# Nanobody design against 5-carboxymethyl-2-hydroxymuconate Delta-isomerase

The binder covered a mostly helical surface of 5-carboxymethyl-2-hydroxymuconate Delta-isomerase from Neisseriaceae, made of two helices and an adjoining loop. Small side chains and a proline lay there among glutamates and arginines. The binder was a 120-residue nanobody (VHH). All structures and binding effects described here came from computation, and none was measured.

Target sequence: MPHLVIEYNRSLPLDTVALMRSCHEGLRQSGCFAEADIKIRTMAYDDCLVGGQTRNFIHAALLLMAGRGGEVKKQLAETVAENIRSAVPPHIAYCEITVETRDLAAESYTKIYCRAEAYI

Starting nanobody: QVQLQESGGGLVQAGGSLRLSCAASGSSIGRNLMGWYRQAPGKQRELLASIYLDFIIYYADSVKDRFTISRDNAKNTVYLQINSLKPEDTAVYYCNSRRYRVRGPDENYWGQGTQVTVSS

Here is the predicted structure of the unmutated complex.
Amino acid sequence: MPHLVIEYNRSLPLDTVALMRSCHEGLRQSGCFAEADIKIRTMAYDDCLVGGQTRNFIHAALLLMAGRGGEVKKQLAETVAENIRSAVPPHIAYCEITVETRDLAAESYTKIYCRAEAYI
Amino acid sequence: QVQLQESGGGLVQAGGSLRLSCAASGSSIGRNLMGWYRQAPGKQRELLASIYLDFIIYYADSVKDRFTISRDNAKNTVYLQINSLKPEDTAVYYCNSRRYRVRGPDENYWGQGTQVTVSS
Repeated sequence: MPHLVIEYNRSLPLDTVALMRSCHEGLRQSGCFAEADIKIRTMAYDDCLVGGQTRNFIHAALLLMAGRGGEVKKQLAETVAENIRSAVPPHIAYCEITVETRDLAAESYTKIYCRAEAYI
Repeated sequence: QVQLQESGGGLVQAGGSLRLSCAASGSSIGRNLMGWYRQAPGKQRELLASIYLDFIIYYADSVKDRFTISRDNAKNTVYLQINSLKPEDTAVYYCNSRRYRVRGPDENYWGQGTQVTVSS
């Protein structure tokens, strides 16, 4: 835990591997998470409107356990927004970037491991 | 605060090469978006190449395959190798350091520039 889910319009020519690595580095450097727990993924949408128009946008949701203060969560969202912005190709004339945090309740979240037994 | 100092410019014959350096002081550039621009007399400053986190690299089409950006974080220095130079590459070459901020103005620093003159 955390999960970062990044959504964008497919016509936006992102290097999504680079984008995920940028965001991973920002979350790692925040000191809020164990590096091994950071999970990032992207989803492209074929059909998108912004203000009734076809425009570029990136929206990310950072899912994290409840209990962090509002200022910490705001700073995390701002860090992710900065990381996303730095990964957008410089020839893109316009792109809206939004980031939100979402609290997960411990009572409805679980994590287990699937680990291969030793290769014998 | 970041101060940038370009070097390595000069007069070179067409087909020649130069290695431009941008030494940064004041703070580390390791988390900054570093760029090389050029400006010929009477023209607008144009982006040639940028590098972020050593793996997010952009090149303008006009210089792709001839120019190579790199950096050495231990020396706090960014390089631009400029090969197969043409008279139309004659310009002042500028180093730029950016960090996009949600709170407050973006960090955006320029060097003084280094002249590259390519003779036919």

Residues are numbered sequentially along each chain, without an antibody numbering scheme. At the start, the nanobody's CDR2 lay over target A18, R21, S22, E25, S86, A87 and P90, and its CDR3 met target E71, E78, E82, R85 and S86. Binder R31 in CDR1 reached target Q29, and framework L47 touched target P90. Each mutant carried one replacement and was compared with the current lead, initially the starting nanobody.

Mutant 1. The binder bearing Y100H was predicted to engage the target less tightly than the current lead did. In CDR3, Y100 had hydrogen-bonded to target R85 and rested against R85 and S86. The histidine mutant could not be placed reliably, so its contacts were unknown. The smaller, more polar ring may have covered this patch less well. Y100 stayed.

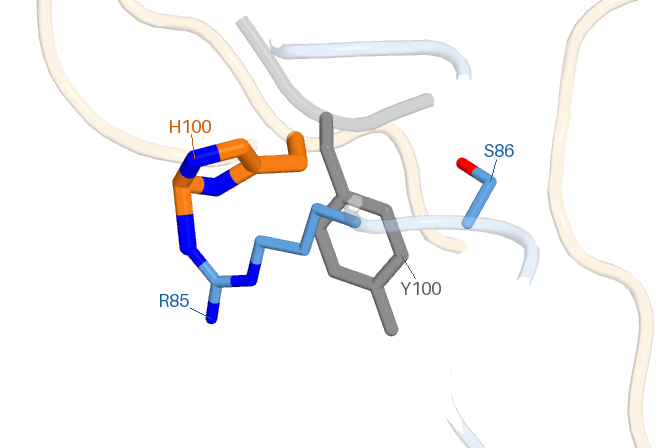
Y100H beside target R85 and S86, with the old side chain in gray, the new one in orange and target residues in blue. Here and below, any dashes link polar atoms that lie close in one sampled model; the discussion ignores those that don't recur across predictions.

Mutant 2. The R103Q variant brought no predicted gain or loss to speak of. R103 in CDR3 had formed salt bridges with target E71 and E78. Glutamine gave these up but still lay against E78 and hydrogen-bonded to it. A neutral polar contact apparently served about as well as the charge pairs, and the current lead was unchanged.

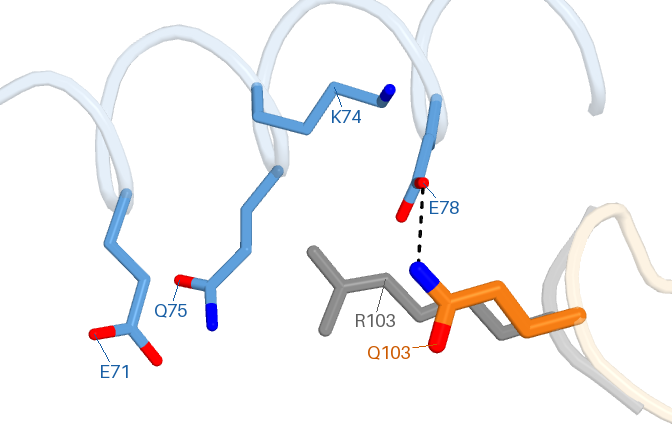
R103Q with target E71, K74, Q75 and E78.

Mutant 3. The V102K change was computed to hurt binding badly. V102 in CDR3 had sat against target E78 and E82, with its backbone hydrogen-bonded to E82. Lysine might seem a natural partner for glutamates, but the mutant had no dependable binding position. The site may have needed a compact side chain more than a complementary charge. V102 was retained.

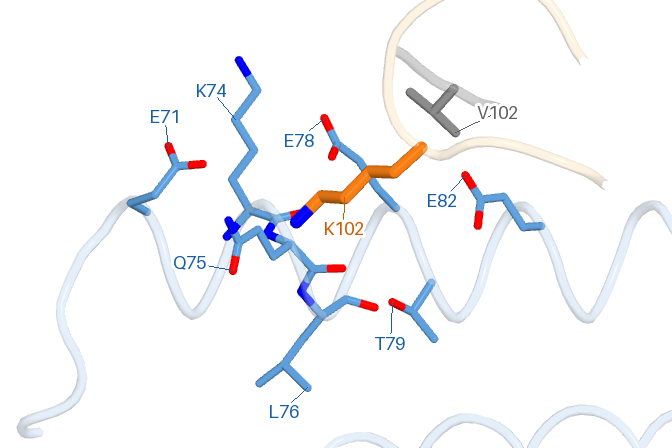
V102K, laid onto the earlier design's pose, with target E71, K74, Q75, L76, E78, T79 and E82.

Mutant 4. L53F on the target was a probable improvement, according to the prediction. Leucine and phenylalanine at this CDR2 position both lay against target S22 and E25. Since the partners were the same, the gain plausibly came from the broader, flat ring covering more of the helix, including the nonpolar stem of E25. This mutant became the current lead.

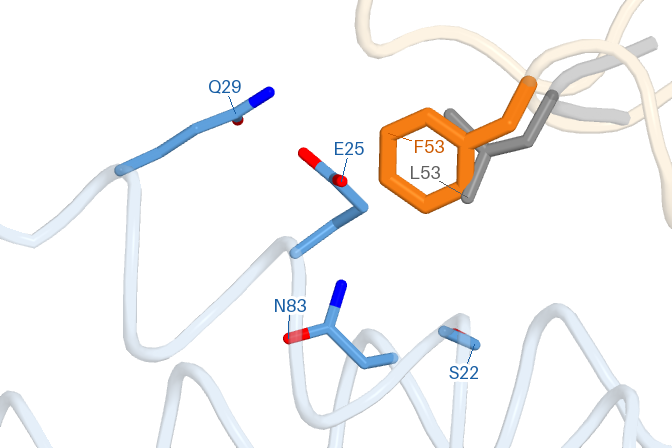
L53F with target S22, E25, Q29 and N83.

Mutant 5. The E107D variant was expected to bind about as strongly as the current lead. Neither glutamate nor the shorter aspartate at this CDR3 position touched the target consistently. The salt bridge between binder R101 and target E82 disappeared at no evident cost, which suggested that it contributed little. The replacement was not carried forward.

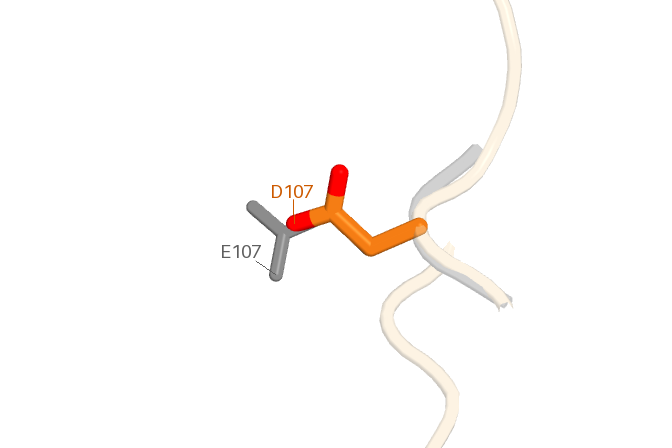
E107D, with no target residue close enough to be drawn.

Mutant 6. The binder bearing I56V was predicted to engage the target far more tightly than the current lead did. Valine, one methylene smaller than isoleucine, kept this CDR2 position's contacts with target A18 and A87, while binder Y52 gained a contact with target S22. Trimming the side chain may have let the whole loop settle closer to the helices. The current lead now carried F53 and V56.

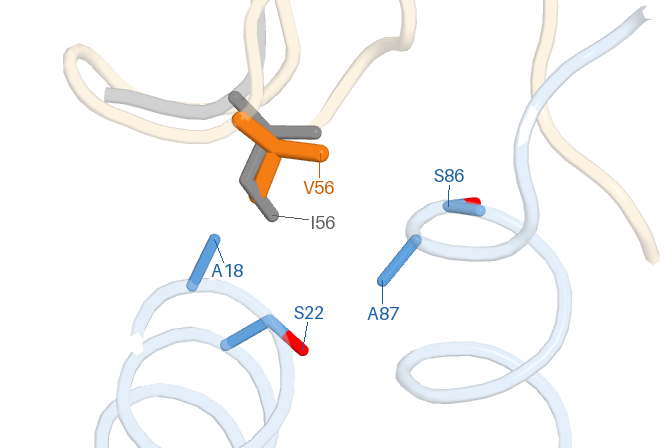
I56V with target A18, S22, S86 and A87.

Mutant 7. The Y100L variant was computed to bind the target much worse and was dropped. Leucine still touched target S86 but lost tyrosine's hydrogen bond and packing with R85. Binder D106 picked up a salt bridge with R85, which did not compensate. In CDR2, Y52 came away from target S22 and N83, and F55 from target E25, suggesting that Y100 helped to position the binder as a whole.

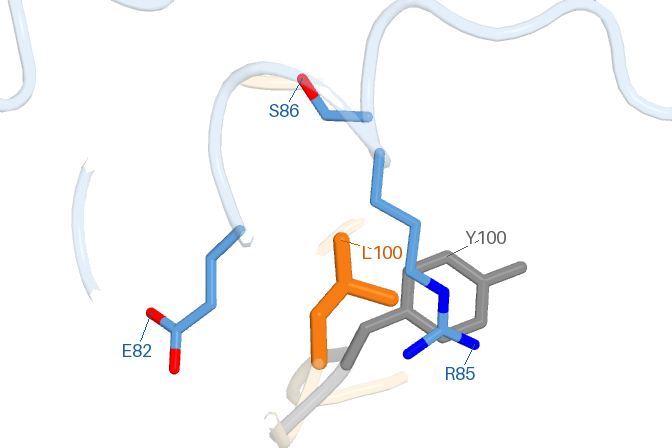
Y100L with target E82, R85 and S86.

Mutant 8. The R31N change helped predicted binding. R31 in CDR1 had both hydrogen-bonded to target Q29 and leaned against it, whereas asparagine kept only the hydrogen bond. The contacts alone did not explain the gain, though a short, neutral amide may make that bond with less loss of flexibility than a long arginine. N31 joined F53 and V56 in the current lead.

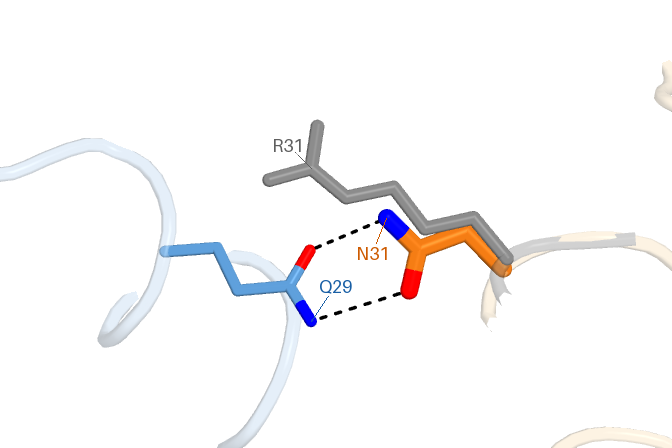
R31N with target Q29.

Mutant 9. R103S on the target was computed to be a probable wash. Serine hydrogen-bonded to target E78 but lacked arginine's packing there and its salt bridges with E71 and E78. As with glutamine, removing the charge mattered little, perhaps because water and salt screen such pairs at the edge of an interface. R103 remained.

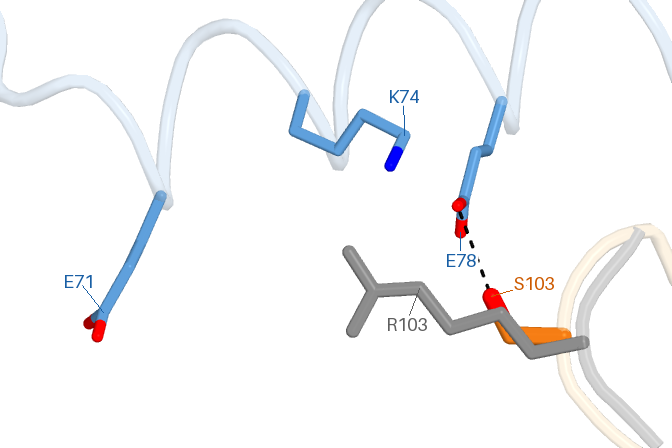
R103S with target E71, K74 and E78.

Mutant 10. The Y100I variant probably bound far less strongly, by prediction. Isoleucine touched both target R85 and S86, as tyrosine had, but could not hydrogen-bond through its side chain. Binder Y52 again lost target S22 and N83. Nonpolar contact with the same residues thus seemed a poor substitute for a long ring with a hydroxyl, and the mutant was set aside.

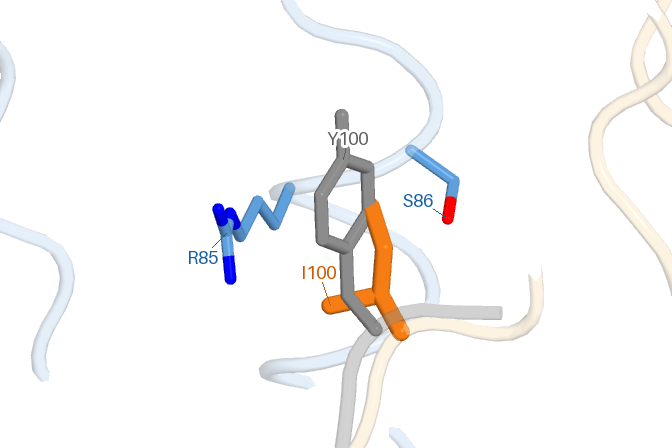
Y100I with target R85 and S86.

Mutant 11. The binder bearing F55A was modelled as engaging the target far less tightly than the current lead did. By this stage F55 in CDR2 lay across target A18, R21 and S22. With only a methyl group left, the model found no convincing arrangement for the complex. The ring likely supplied nonpolar surface that anchored this side of the interface, and it was kept.

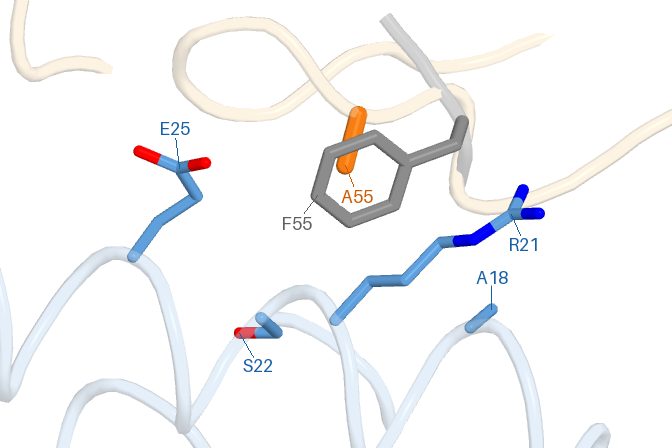
F55A with target A18, R21, S22 and E25.

Mutant 12. The Y100R variant had weaker predicted binding and was dropped. Arginine lay against target R85 and hydrogen-bonded to it through the backbone, but it brought two positive charges together and lacked tyrosine's contact with S86. Binder Y52 lost target S22 and N83, and binder R101 lost its salt bridge with target E82. Repulsion may have added to the cost of removing the ring.

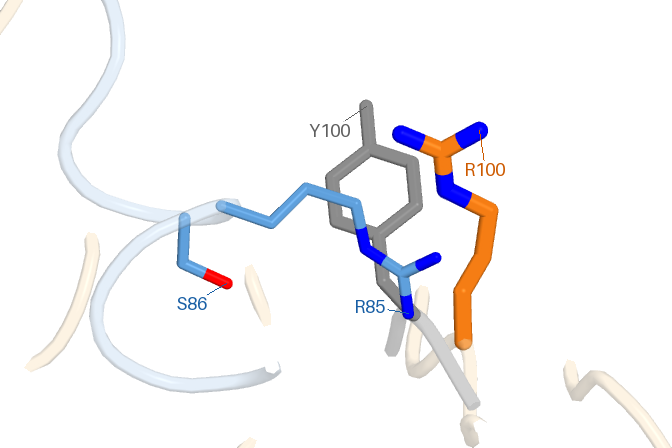
Y100R with target R85 and S86.

Mutant 13. The F55Y change was predicted to hurt binding. Tyrosine covered target A18, R21 and S22 just as phenylalanine had, so the contacts offered no clear explanation. Its hydroxyl gained no hydrogen bond to the target and may have been costly to shield from water. Together with the alanine result, this pointed to a preference for a plain nonpolar ring, and F55 stayed.

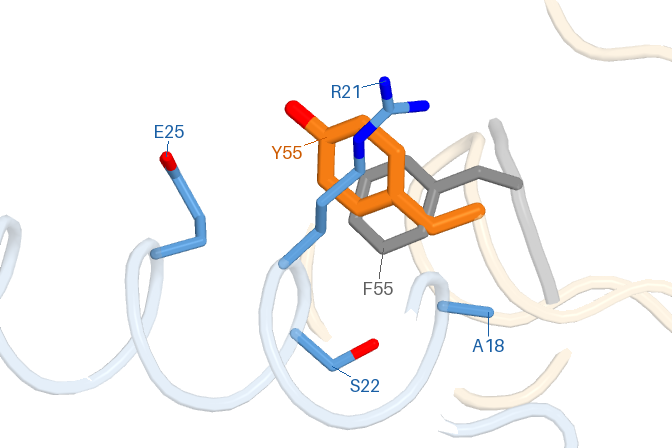
F55Y with target A18, R21, S22 and E25.

Mutant 14. Y58I on the target was a probable impairment in the computation. Y58 in CDR2 had rested on P90 in the target loop, and isoleucine touched both P89 and P90. Aromatic faces often stack well on proline rings, so reaching another residue may not have made up for losing that fit. The current lead kept Y58.

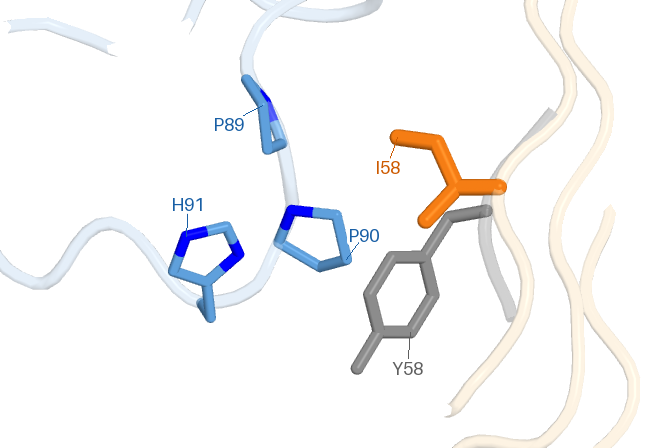
Y58I with target P89, P90 and H91.

Mutant 15. The V102I variant was expected to bind less strongly. Isoleucine preserved valine's packing against target E78 and E82 and the backbone hydrogen bond to E82. Binder R101 lost its salt bridge with E82, but E107D had done the same without penalty. Since lysine had also fared poorly here, limited room for anything larger than valine seemed the likelier reason. The replacement was not adopted.

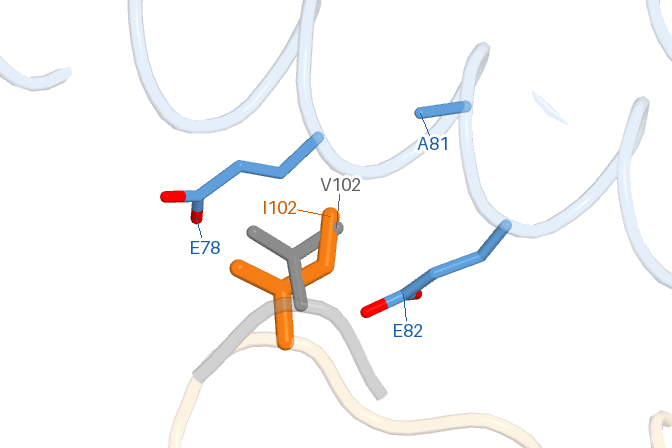
V102I with target E78, A81 and E82.

Mutant 16. The binder bearing F53L was predicted to engage the target much less tightly than the current lead did. This replacement restored the starting leucine, now alongside N31 and V56. Leucine still met target S22 and E25, but neighbouring binder Y52 lost target S22 and N83. The phenylalanine may therefore have helped to seat Y52 as well as covering the helix itself, and it was retained.

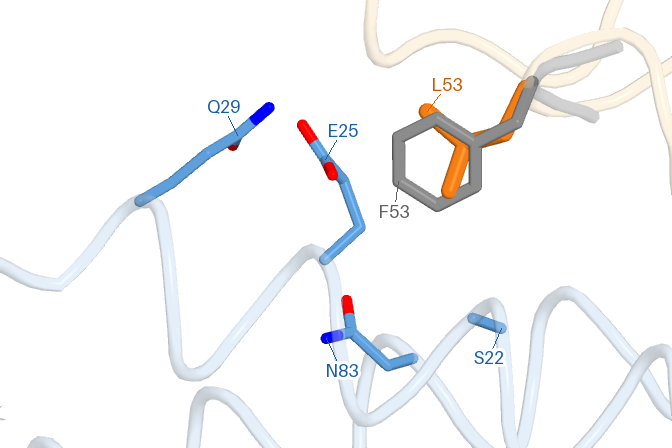
F53L with target S22, E25, Q29 and N83.

Mutant 17. The Y52S variant was computed to bind the target far worse and was dropped. Y52 in CDR2 had spanned the two helices, touching target S22, N83 and S86 and hydrogen-bonding to N83. No trustworthy placement emerged for the serine mutant. Serine kept a hydroxyl but presumably lacked the reach and bulk to fill that space.

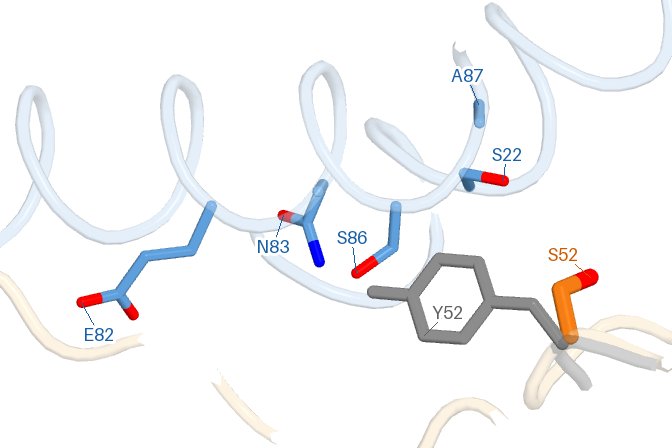
Y52S, laid onto the earlier design's pose, with target S22, E82, N83, S86 and A87.

Mutant 18. The Y100K change sharply hurt predicted binding. Like arginine, lysine lay against target R85 with a backbone hydrogen bond, placed a positive charge near it and missed S86. Binder Y52 lost target S22 and N83, and binder R101 lost its pairing with target E82. Neutral replacements had also fared poorly, so repulsion was probably only part of the cause, with the missing tyrosine ring and hydroxyl the common factor. Y100 was kept.

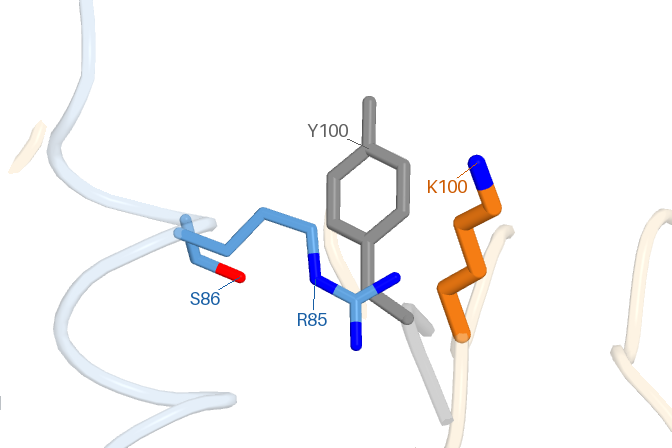
Y100K with target R85 and S86.

The best design overall was mutant 8, carrying R31N, L53F and I56V. It was predicted to bind far better than the starting nanobody, and its interface was modelled with confidence.

Final nanobody: QVQLQESGGGLVQAGGSLRLSCAASGSSIGNNLMGWYRQAPGKQRELLASIYFDFVIYYADSVKDRFTISRDNAKNTVYLQINSLKPEDTAVYYCNSRRYRVRGPDENYWGQGTQVTVSS

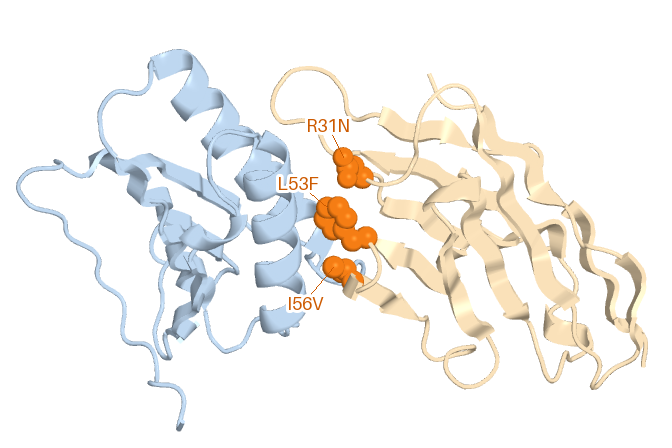
The final complex, with the target in pale blue, the binder in pale orange and the side chains that differ from the start as orange spheres.

Against this target, the predictions favored an interface carried by aromatic side chains. In the binder's CDR2, these were Y52 between target S22, N83 and S86, F53 over S22 and E25, F55 over A18, R21 and S22, and Y58 on P90. In CDR3, Y100 against target R85 and S86 outperformed histidine, leucine, isoleucine, arginine and lysine. Among the rings, the predictions preferred compact residues: valine at binder position 56 against target A18 and A87, and valine at 102 against target E78 and E82. A short, neutral asparagine at 31 suited target Q29.

Charge pairing appeared to matter less, since binder position 103 accepted glutamine or serine, and 107 accepted aspartate, with little predicted effect. Binder L47 and R101 were never replaced, so their preferences remained untested. The predictions argued against swapping the rings for small or aliphatic side chains, enlarging either valine, adding a hydroxyl to F55, or placing a positive charge at binder position 100 beside target R85.